A nanobody against LYR motif-containing protein 2

A tryptophan on a helix of the target, LYR motif-containing protein 2 from Protostomia, stood out in a site of aliphatic side chains bordered by acidic ones. Nothing was measured in a lab: all structures and outcomes here were computed.

Target sequence: MSKLPKAALSLKQFMLRQEVLKLYREIFRTIRQVPDKHSQMELKAWARHDFETNRQQCDEVAIKMLIQHGRRSLTELKTSLQLSEVNGEKK

Starting nanobody, numbered sequentially along its chain: QVQLQESGGGLVQAGGSLRLSCAASGTDLGIIWAGWYRQAPGKEREFVATIRWLGSTEYADSVKGRFTISRDNAKNTVYLQMNSLKPEDTAVYYCAVRLLNGGGKDYWGQGTQVTVSS

In silico complex, binder last:
């Protein structure tokens, strides 16, 4: 065992963790707007899985990349929901 | 009217590489899940790889470390990079996707043949 980290989080690490939590909340808020219940359930399950799998990540660069991918995916979901509402589509 | 167009299959020597593509057309709906499956003659269709809407992946043990699934959201396309191919990888490869607001329906491609010679 070369090291056991017990150091307090730096301001940067703290801000990154807050950014992850903010993204997670925003993702779930947006998923709840998905009209198809089957899609909504699957998106929730997959998002929860991905968050839990990635919560162990300590590498700052890896965390930033995950946040960028998550935000891009969220933007795509929001765009799809907006197109759906404009076309008046449900089902 | 949703169509999946698979491409990139063919004959390759053992140790070689191929890149499969699966393009979704006929829809404005985004891919929320995609996967690759394969079926060798006389065998059941088996799981190869998946990618979920946030980008996480899963692989069958037999291909882990050799195959990489990815997607290009702008092109509505999913890829399977296959490296270090073995004769055991010979199969018809099928792409499957689920679309946002698709009601949980699986859309399947027609399959593309991959043949690995020793």
């Amino acid at each position: 065992m070369s090291k056991l980290p017990k150091a307090a989080l730096s301001l940067k690490q703290f801000m990154l963790r807050q950014e992850v939590l903010k993204l997670y909340r925003e993702i779930f808020r947006t998923i709840r707007q998905v009209p198809d219940k089957h899609s909504q359930m699957e998106l929730k399950a997959w998002a929860r899985h991905d968050f839990e799998t990635n919560r162990q990540q300590c590498d700052e660069v890896a965390i930033k990349m995950l946040i960028q991918h998550g935000r891009r995916s969220l933007t795509e979901l929001k765009t799809s929901l907006q197109l759906s509402e404009v076309n008046g589509e449900k089902k | 009217q949703v169509q999946l167009q698979e491409s990139g299959g063919g004959l390759v020597q053992a140790g070689g590489s191929l890149r499969l593509s699966c393009a979704a057309s006929g829809t404005d709906l985004g891919i929320i899940w995609a996967g690759w499956y394969r079926q060798a003659p006389g065998k059941e269709r088996e799981f190869v790889a998946t990618i979920r809407w946030l980008g996480s992946t899963e692989y069958a043990d037999s291909v882990k470390g050799r195959f990489t699934i990815s997607r290009d959201n702008a092109k509505n396309t999913v890829y399977l990079q296959m490296n270090s191919l073995k004769p055991e990888d010979t199969a018809v490869y099928y792409c499957a996707v689920r679309l946002l607001n698709g009601g949980g329906k699986d859309y399947w491609g027609q399959g593309t043949q991959v043949t690995v010679s020793s």

That tryptophan, Trp46, met the binder's Ile32 and Trp33 in CDR1 and Arg52 and Trp53 in CDR2. All edits were to the binder, and each mutant was built from and compared with the best design so far.

G102Y replaced a CDR3 glycine that grazed target Asp36 and Ser39. Predicted binding came out about equal to that of the start. The tyrosine only skimmed the same pair, so its ring probably added little. New contacts elsewhere, from binder Leu54 to target His69 and binder Leu100 to target Ser80, brought no evident benefit.

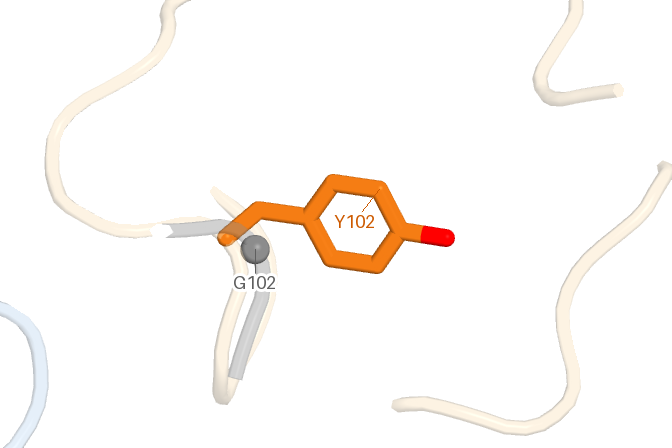
G102Y, with the old side chain gray and the new one orange; target residues, blue in close-ups, are too distant to appear here. The close-ups each come from a single predicted structure, whose polar contacts are dashed; a bond that most other predictions lack is treated as absent in the text.

D28T changed a CDR1 aspartate with no lasting target contact. The calculations suggested unchanged binding. Binder Leu100 gained contact with target Ser80, but the threonine found no partner, which may explain the indifference.

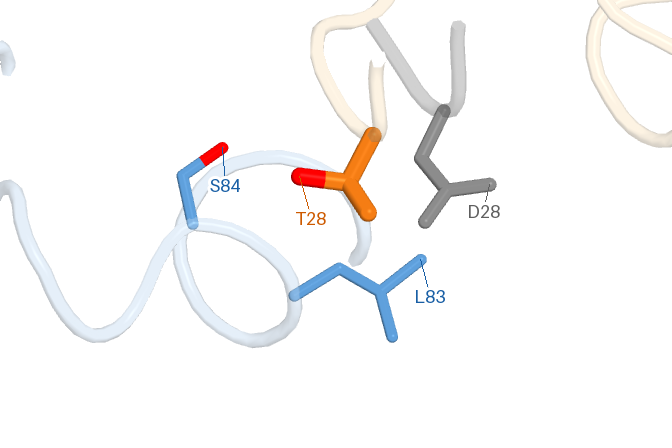
D28T with target Leu83 and Ser84.

L100F put an aromatic ring in place of the CDR3 leucine resting on target Leu77. The binder's predicted hold became far looser. The mutant could not be placed reliably, perhaps because a rigid ring did not fit where the branched leucine had.

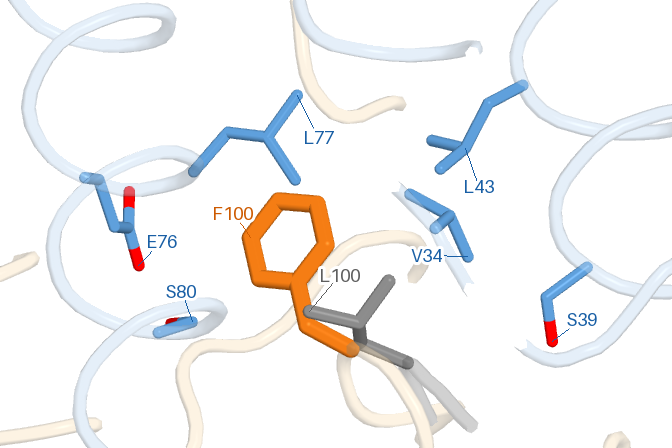
L100F with target Val34, Leu43 and Leu77.

R98H removed the CDR3 arginine that formed a salt bridge with target Glu42. In the prediction, it fell far short of the best design so far. No dependable binding mode emerged. Histidine is shorter and mostly uncharged, so it probably could not preserve the ion pair.

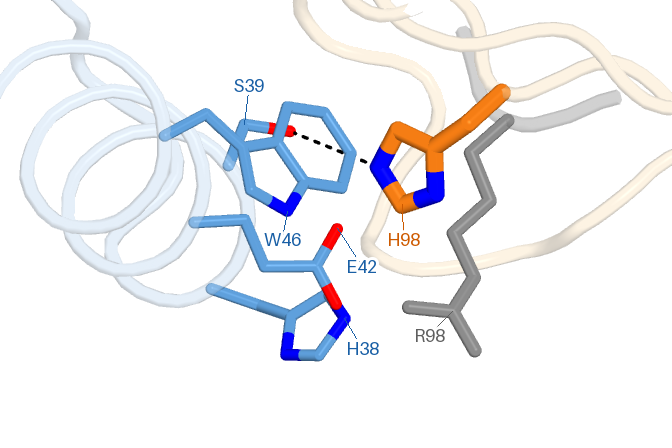
R98H with target His38, Glu42 and Trp46.

L100S made the leucine against target Leu77 small and polar. Our calculations indicated that this disfavored complex formation. The mutant's placement was uncertain, but serine would be expected to bury much less nonpolar surface.

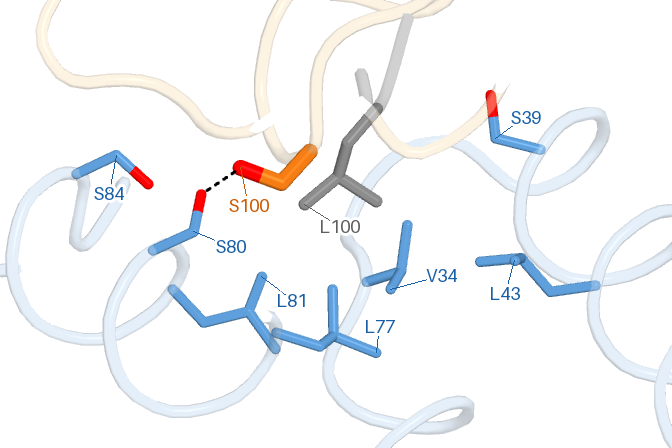
L100S with target Val34, Leu43 and Leu77.

L100Y exchanged the same leucine, on target Leu77, for tyrosine. The predicted effect was a reduction in binding, with no trustworthy geometry. Together with phenylalanine and serine, this suggested that the position needed both hydrophobicity and a leucine-like shape.

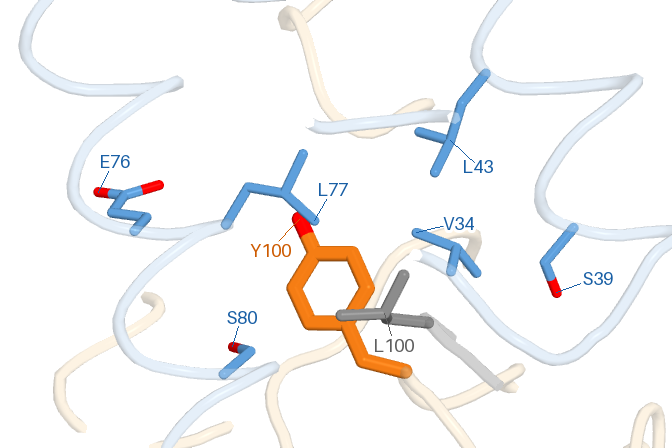
L100Y with target Val34, Glu76 and Leu77.

G104S added a small side chain to a CDR3 glycine that brushed target His38 and Glu42. Modelled binding came out about level with the best design so far. The serine settled against His38, apparently too minor a contact to matter.

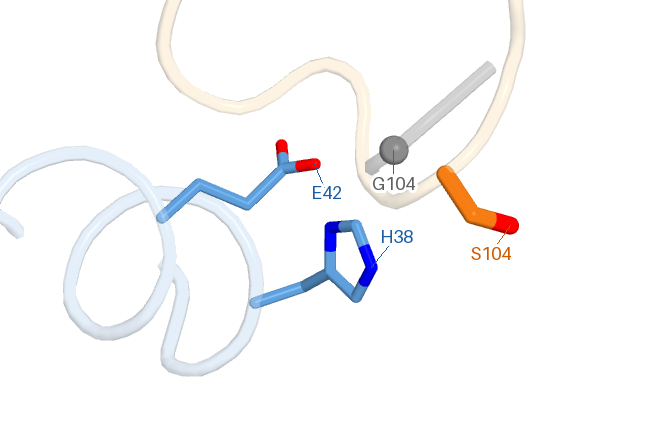
G104S with target His38 and Glu42.

W53V, S56Y and R98N came together. In CDR2, Trp53 had lain against target Ile27, Ile31, Leu43, Trp46, Ser73 and Leu77, and Ser56 had hydrogen-bonded to target Asp50; in CDR3, Arg98 had paired with target Glu42. The calculations suggested far poorer binding and left the arrangement unresolved. Losing a broad ring, a hydrogen bond or a charge could each have contributed, so no single edit could be blamed.

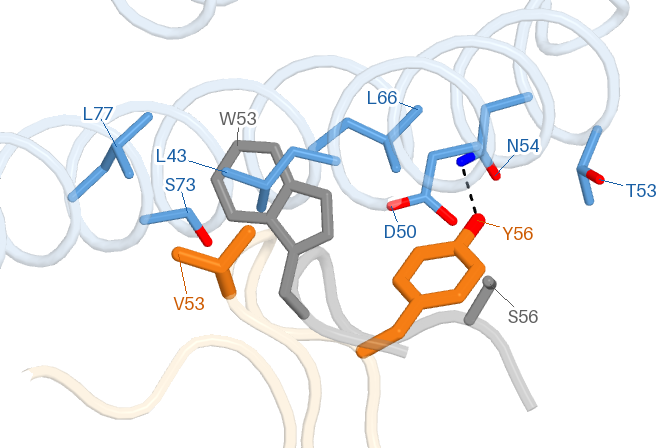
W53V and S56Y with target Leu43, Asp50, Ser73 and Leu77.

N101S shortened a CDR3 asparagine that leaned on target Pro35 and Asp36 and made a backbone hydrogen bond to target Ser39. The predicted hold was looser. New contacts could not be assigned, though serine may have been too short to cover that target loop.

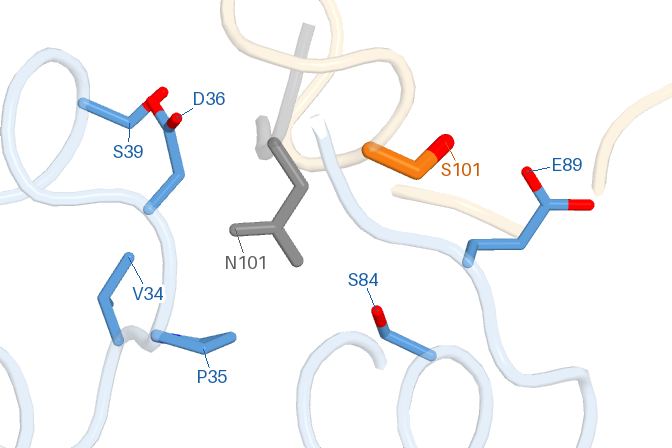
N101S with target Pro35, Asp36 and Ser39.

G30L gave a side chain to a CDR1 glycine that just reached target Ser80. The mutant was predicted to outperform the start and became the best design so far. Leucine lay against target Glu76, Leu77 and Ser80, plausibly covering helix surface that glycine had left open.

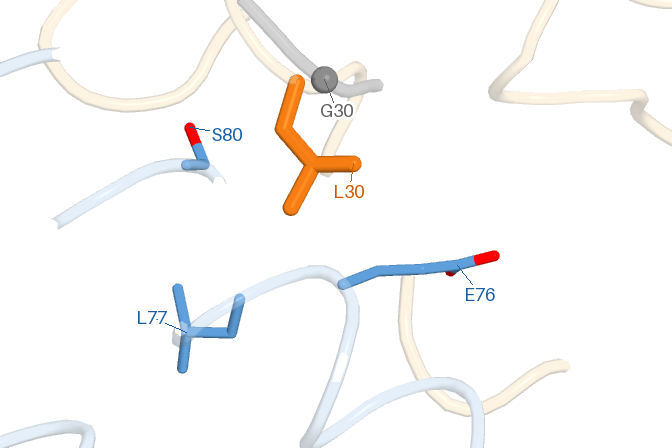
G30L with target Glu76, Leu77 and Ser80.

K105I, made with Leu30 in place, replaced a CDR3 lysine lacking any steady target partner. Our calculations indicated that it was neutral toward complex formation, and it was not kept. Isoleucine likewise stayed off the target, and losing the backbone hydrogen bond from binder Gly103 to target Asp36 had no apparent cost.

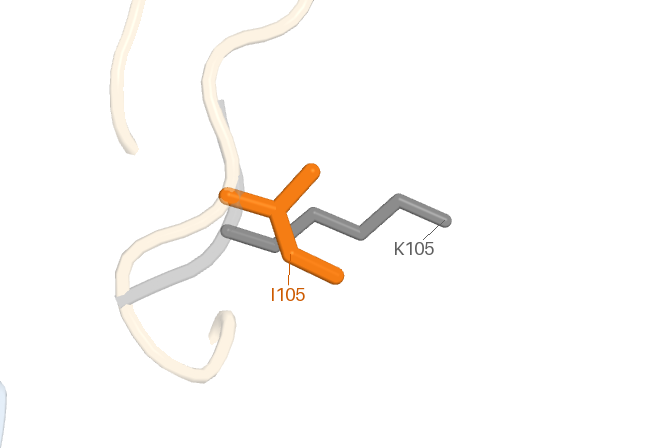
K105I, with no target residue near enough to draw.

D28T, L54N and K105I were combined next. Of the old residues, only Leu54 in CDR2 had engaged the target, at Ile27, Ala47 and Asp50. The predicted effect on binding was an improvement, and all three edits were carried forward. Asn54 hydrogen-bonded to target Asp50, while binder Ser56 stopped doing so. Binder Leu30 traded its contact with target Leu77 for a backbone hydrogen bond to Ser80, and binder Ile32 reached target Ser39. An amide suits a neighboring carboxylate, and the other two edits had been neutral alone in earlier designs, but L54N was never isolated, so its role remained an inference.

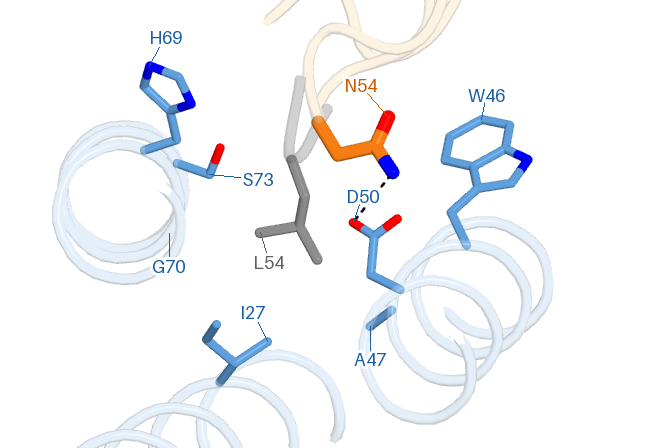
L54N with target Ile27, Ala47 and Asp50.

L30G restored glycine where leucine now touched target Glu76 and Ser80. Predicted binding came out far weaker than for the best design so far. No convincing complex was found, supporting the idea that this side chain helped seat CDR1 on the helix.

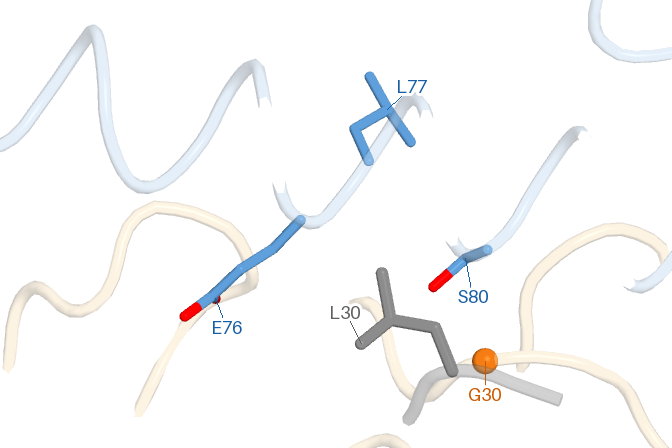
L30G with target Glu76, Leu77 and Ser80.

R98L put a nonpolar residue in place of the arginine paired with target Glu42. The calculations suggested much poorer binding, without a settled orientation. As with histidine, the likely cause was the loss of a long, positively charged side chain.

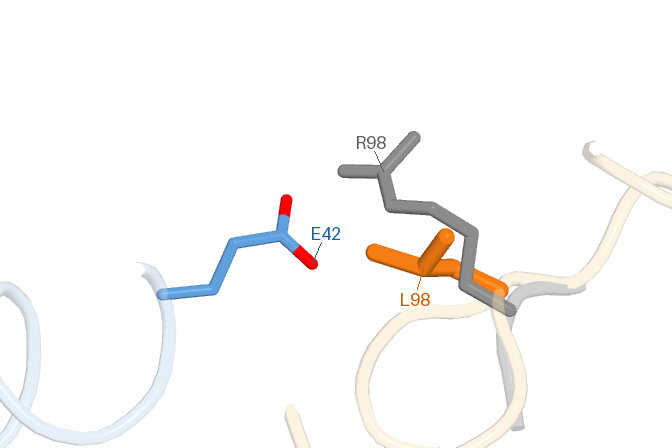
R98L laid onto the earlier design's pose, with target Glu42.

L29D placed a charge at a CDR1 leucine that lightly touched target Ser80 and Ser84. The predicted hold tightened, and the edit was kept. Aspartate itself only grazed Ser80, so its own contacts did not explain the gain. Elsewhere, binder Leu30 regained target Leu77, and binder Leu100 and Gly102 made backbone hydrogen bonds to target Ser39 and Asp36, respectively. Binder Trp53 lost contact with target Trp46, and some contacts with target Ser80 disappeared. The loops may have settled differently.

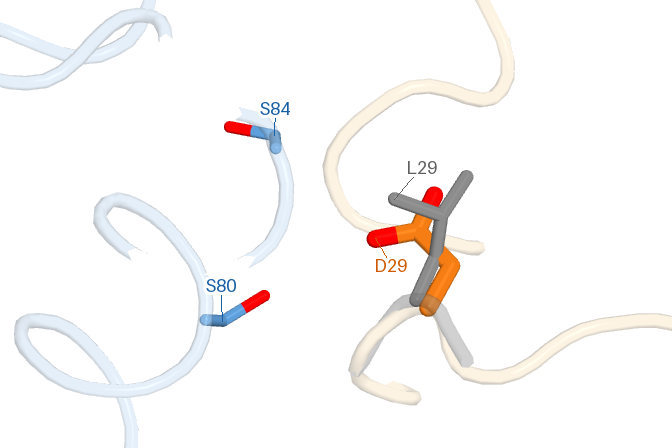
L29D with target Ser80 and Ser84.

L100Y was tried in this new background, where the leucine touched target Val34 and Leu77 and made a backbone hydrogen bond to target Ser39. It was predicted to underperform the best design so far by a wide margin. Its placement was again unreliable, consistent with a space ill suited to aromatic rings.

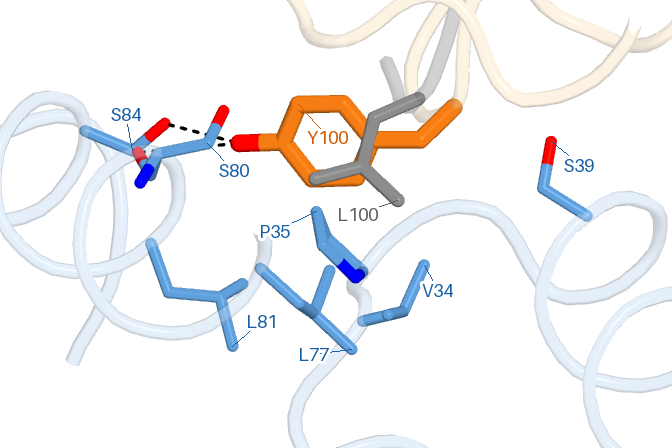
L100Y with target Val34, Ser39 and Leu77.

The best design overall carried D28T, L29D, G30L, L54N and K105I. Its predicted binding was far better than that of the start, and its interface was modelled with moderate confidence.

Final sequence: QVQLQESGGGLVQAGGSLRLSCAASGTTDLIIWAGWYRQAPGKEREFVATIRWNGSTEYADSVKGRFTISRDNAKNTVYLQMNSLKPEDTAVYYCAVRLLNGGGIDYWGQGTQVTVSS

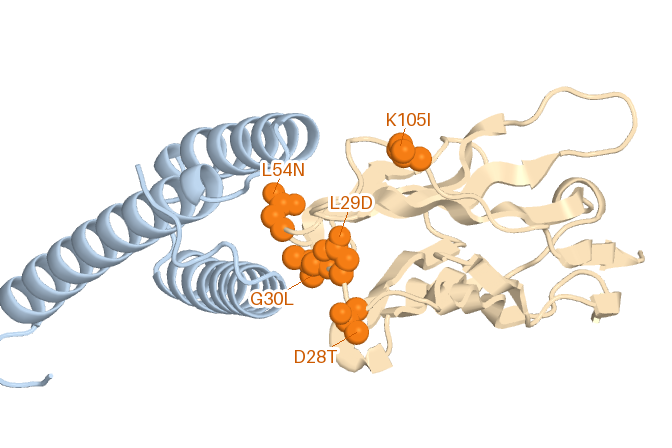
The final complex, with the target pale blue, the binder pale orange and side chains that differ from the start as orange spheres.

The predictions favored a binder with a hydrophobic center and polar partners for the target's acidic border. The clearest needs were leucine at binder position 30, against target Glu76, Leu77 and Ser80; leucine at 100, against target Val34 and Leu77; and arginine at 98, paired with target Glu42. Binder Trp53 covered target Ile27, Ile31 and Leu43, while binder Ile32, Trp33 and Arg52 met target Trp46, although none of these was edited alone. The predictions also favored aspartate at 29, asparagine over serine at 101 and, within a combined mutant, asparagine at 54 facing target Asp50. Single edits at 28, 102, 104 and 105 made little difference. The choices to avoid were glycine at 30, histidine or leucine at 98, and serine, phenylalanine or tyrosine at 100.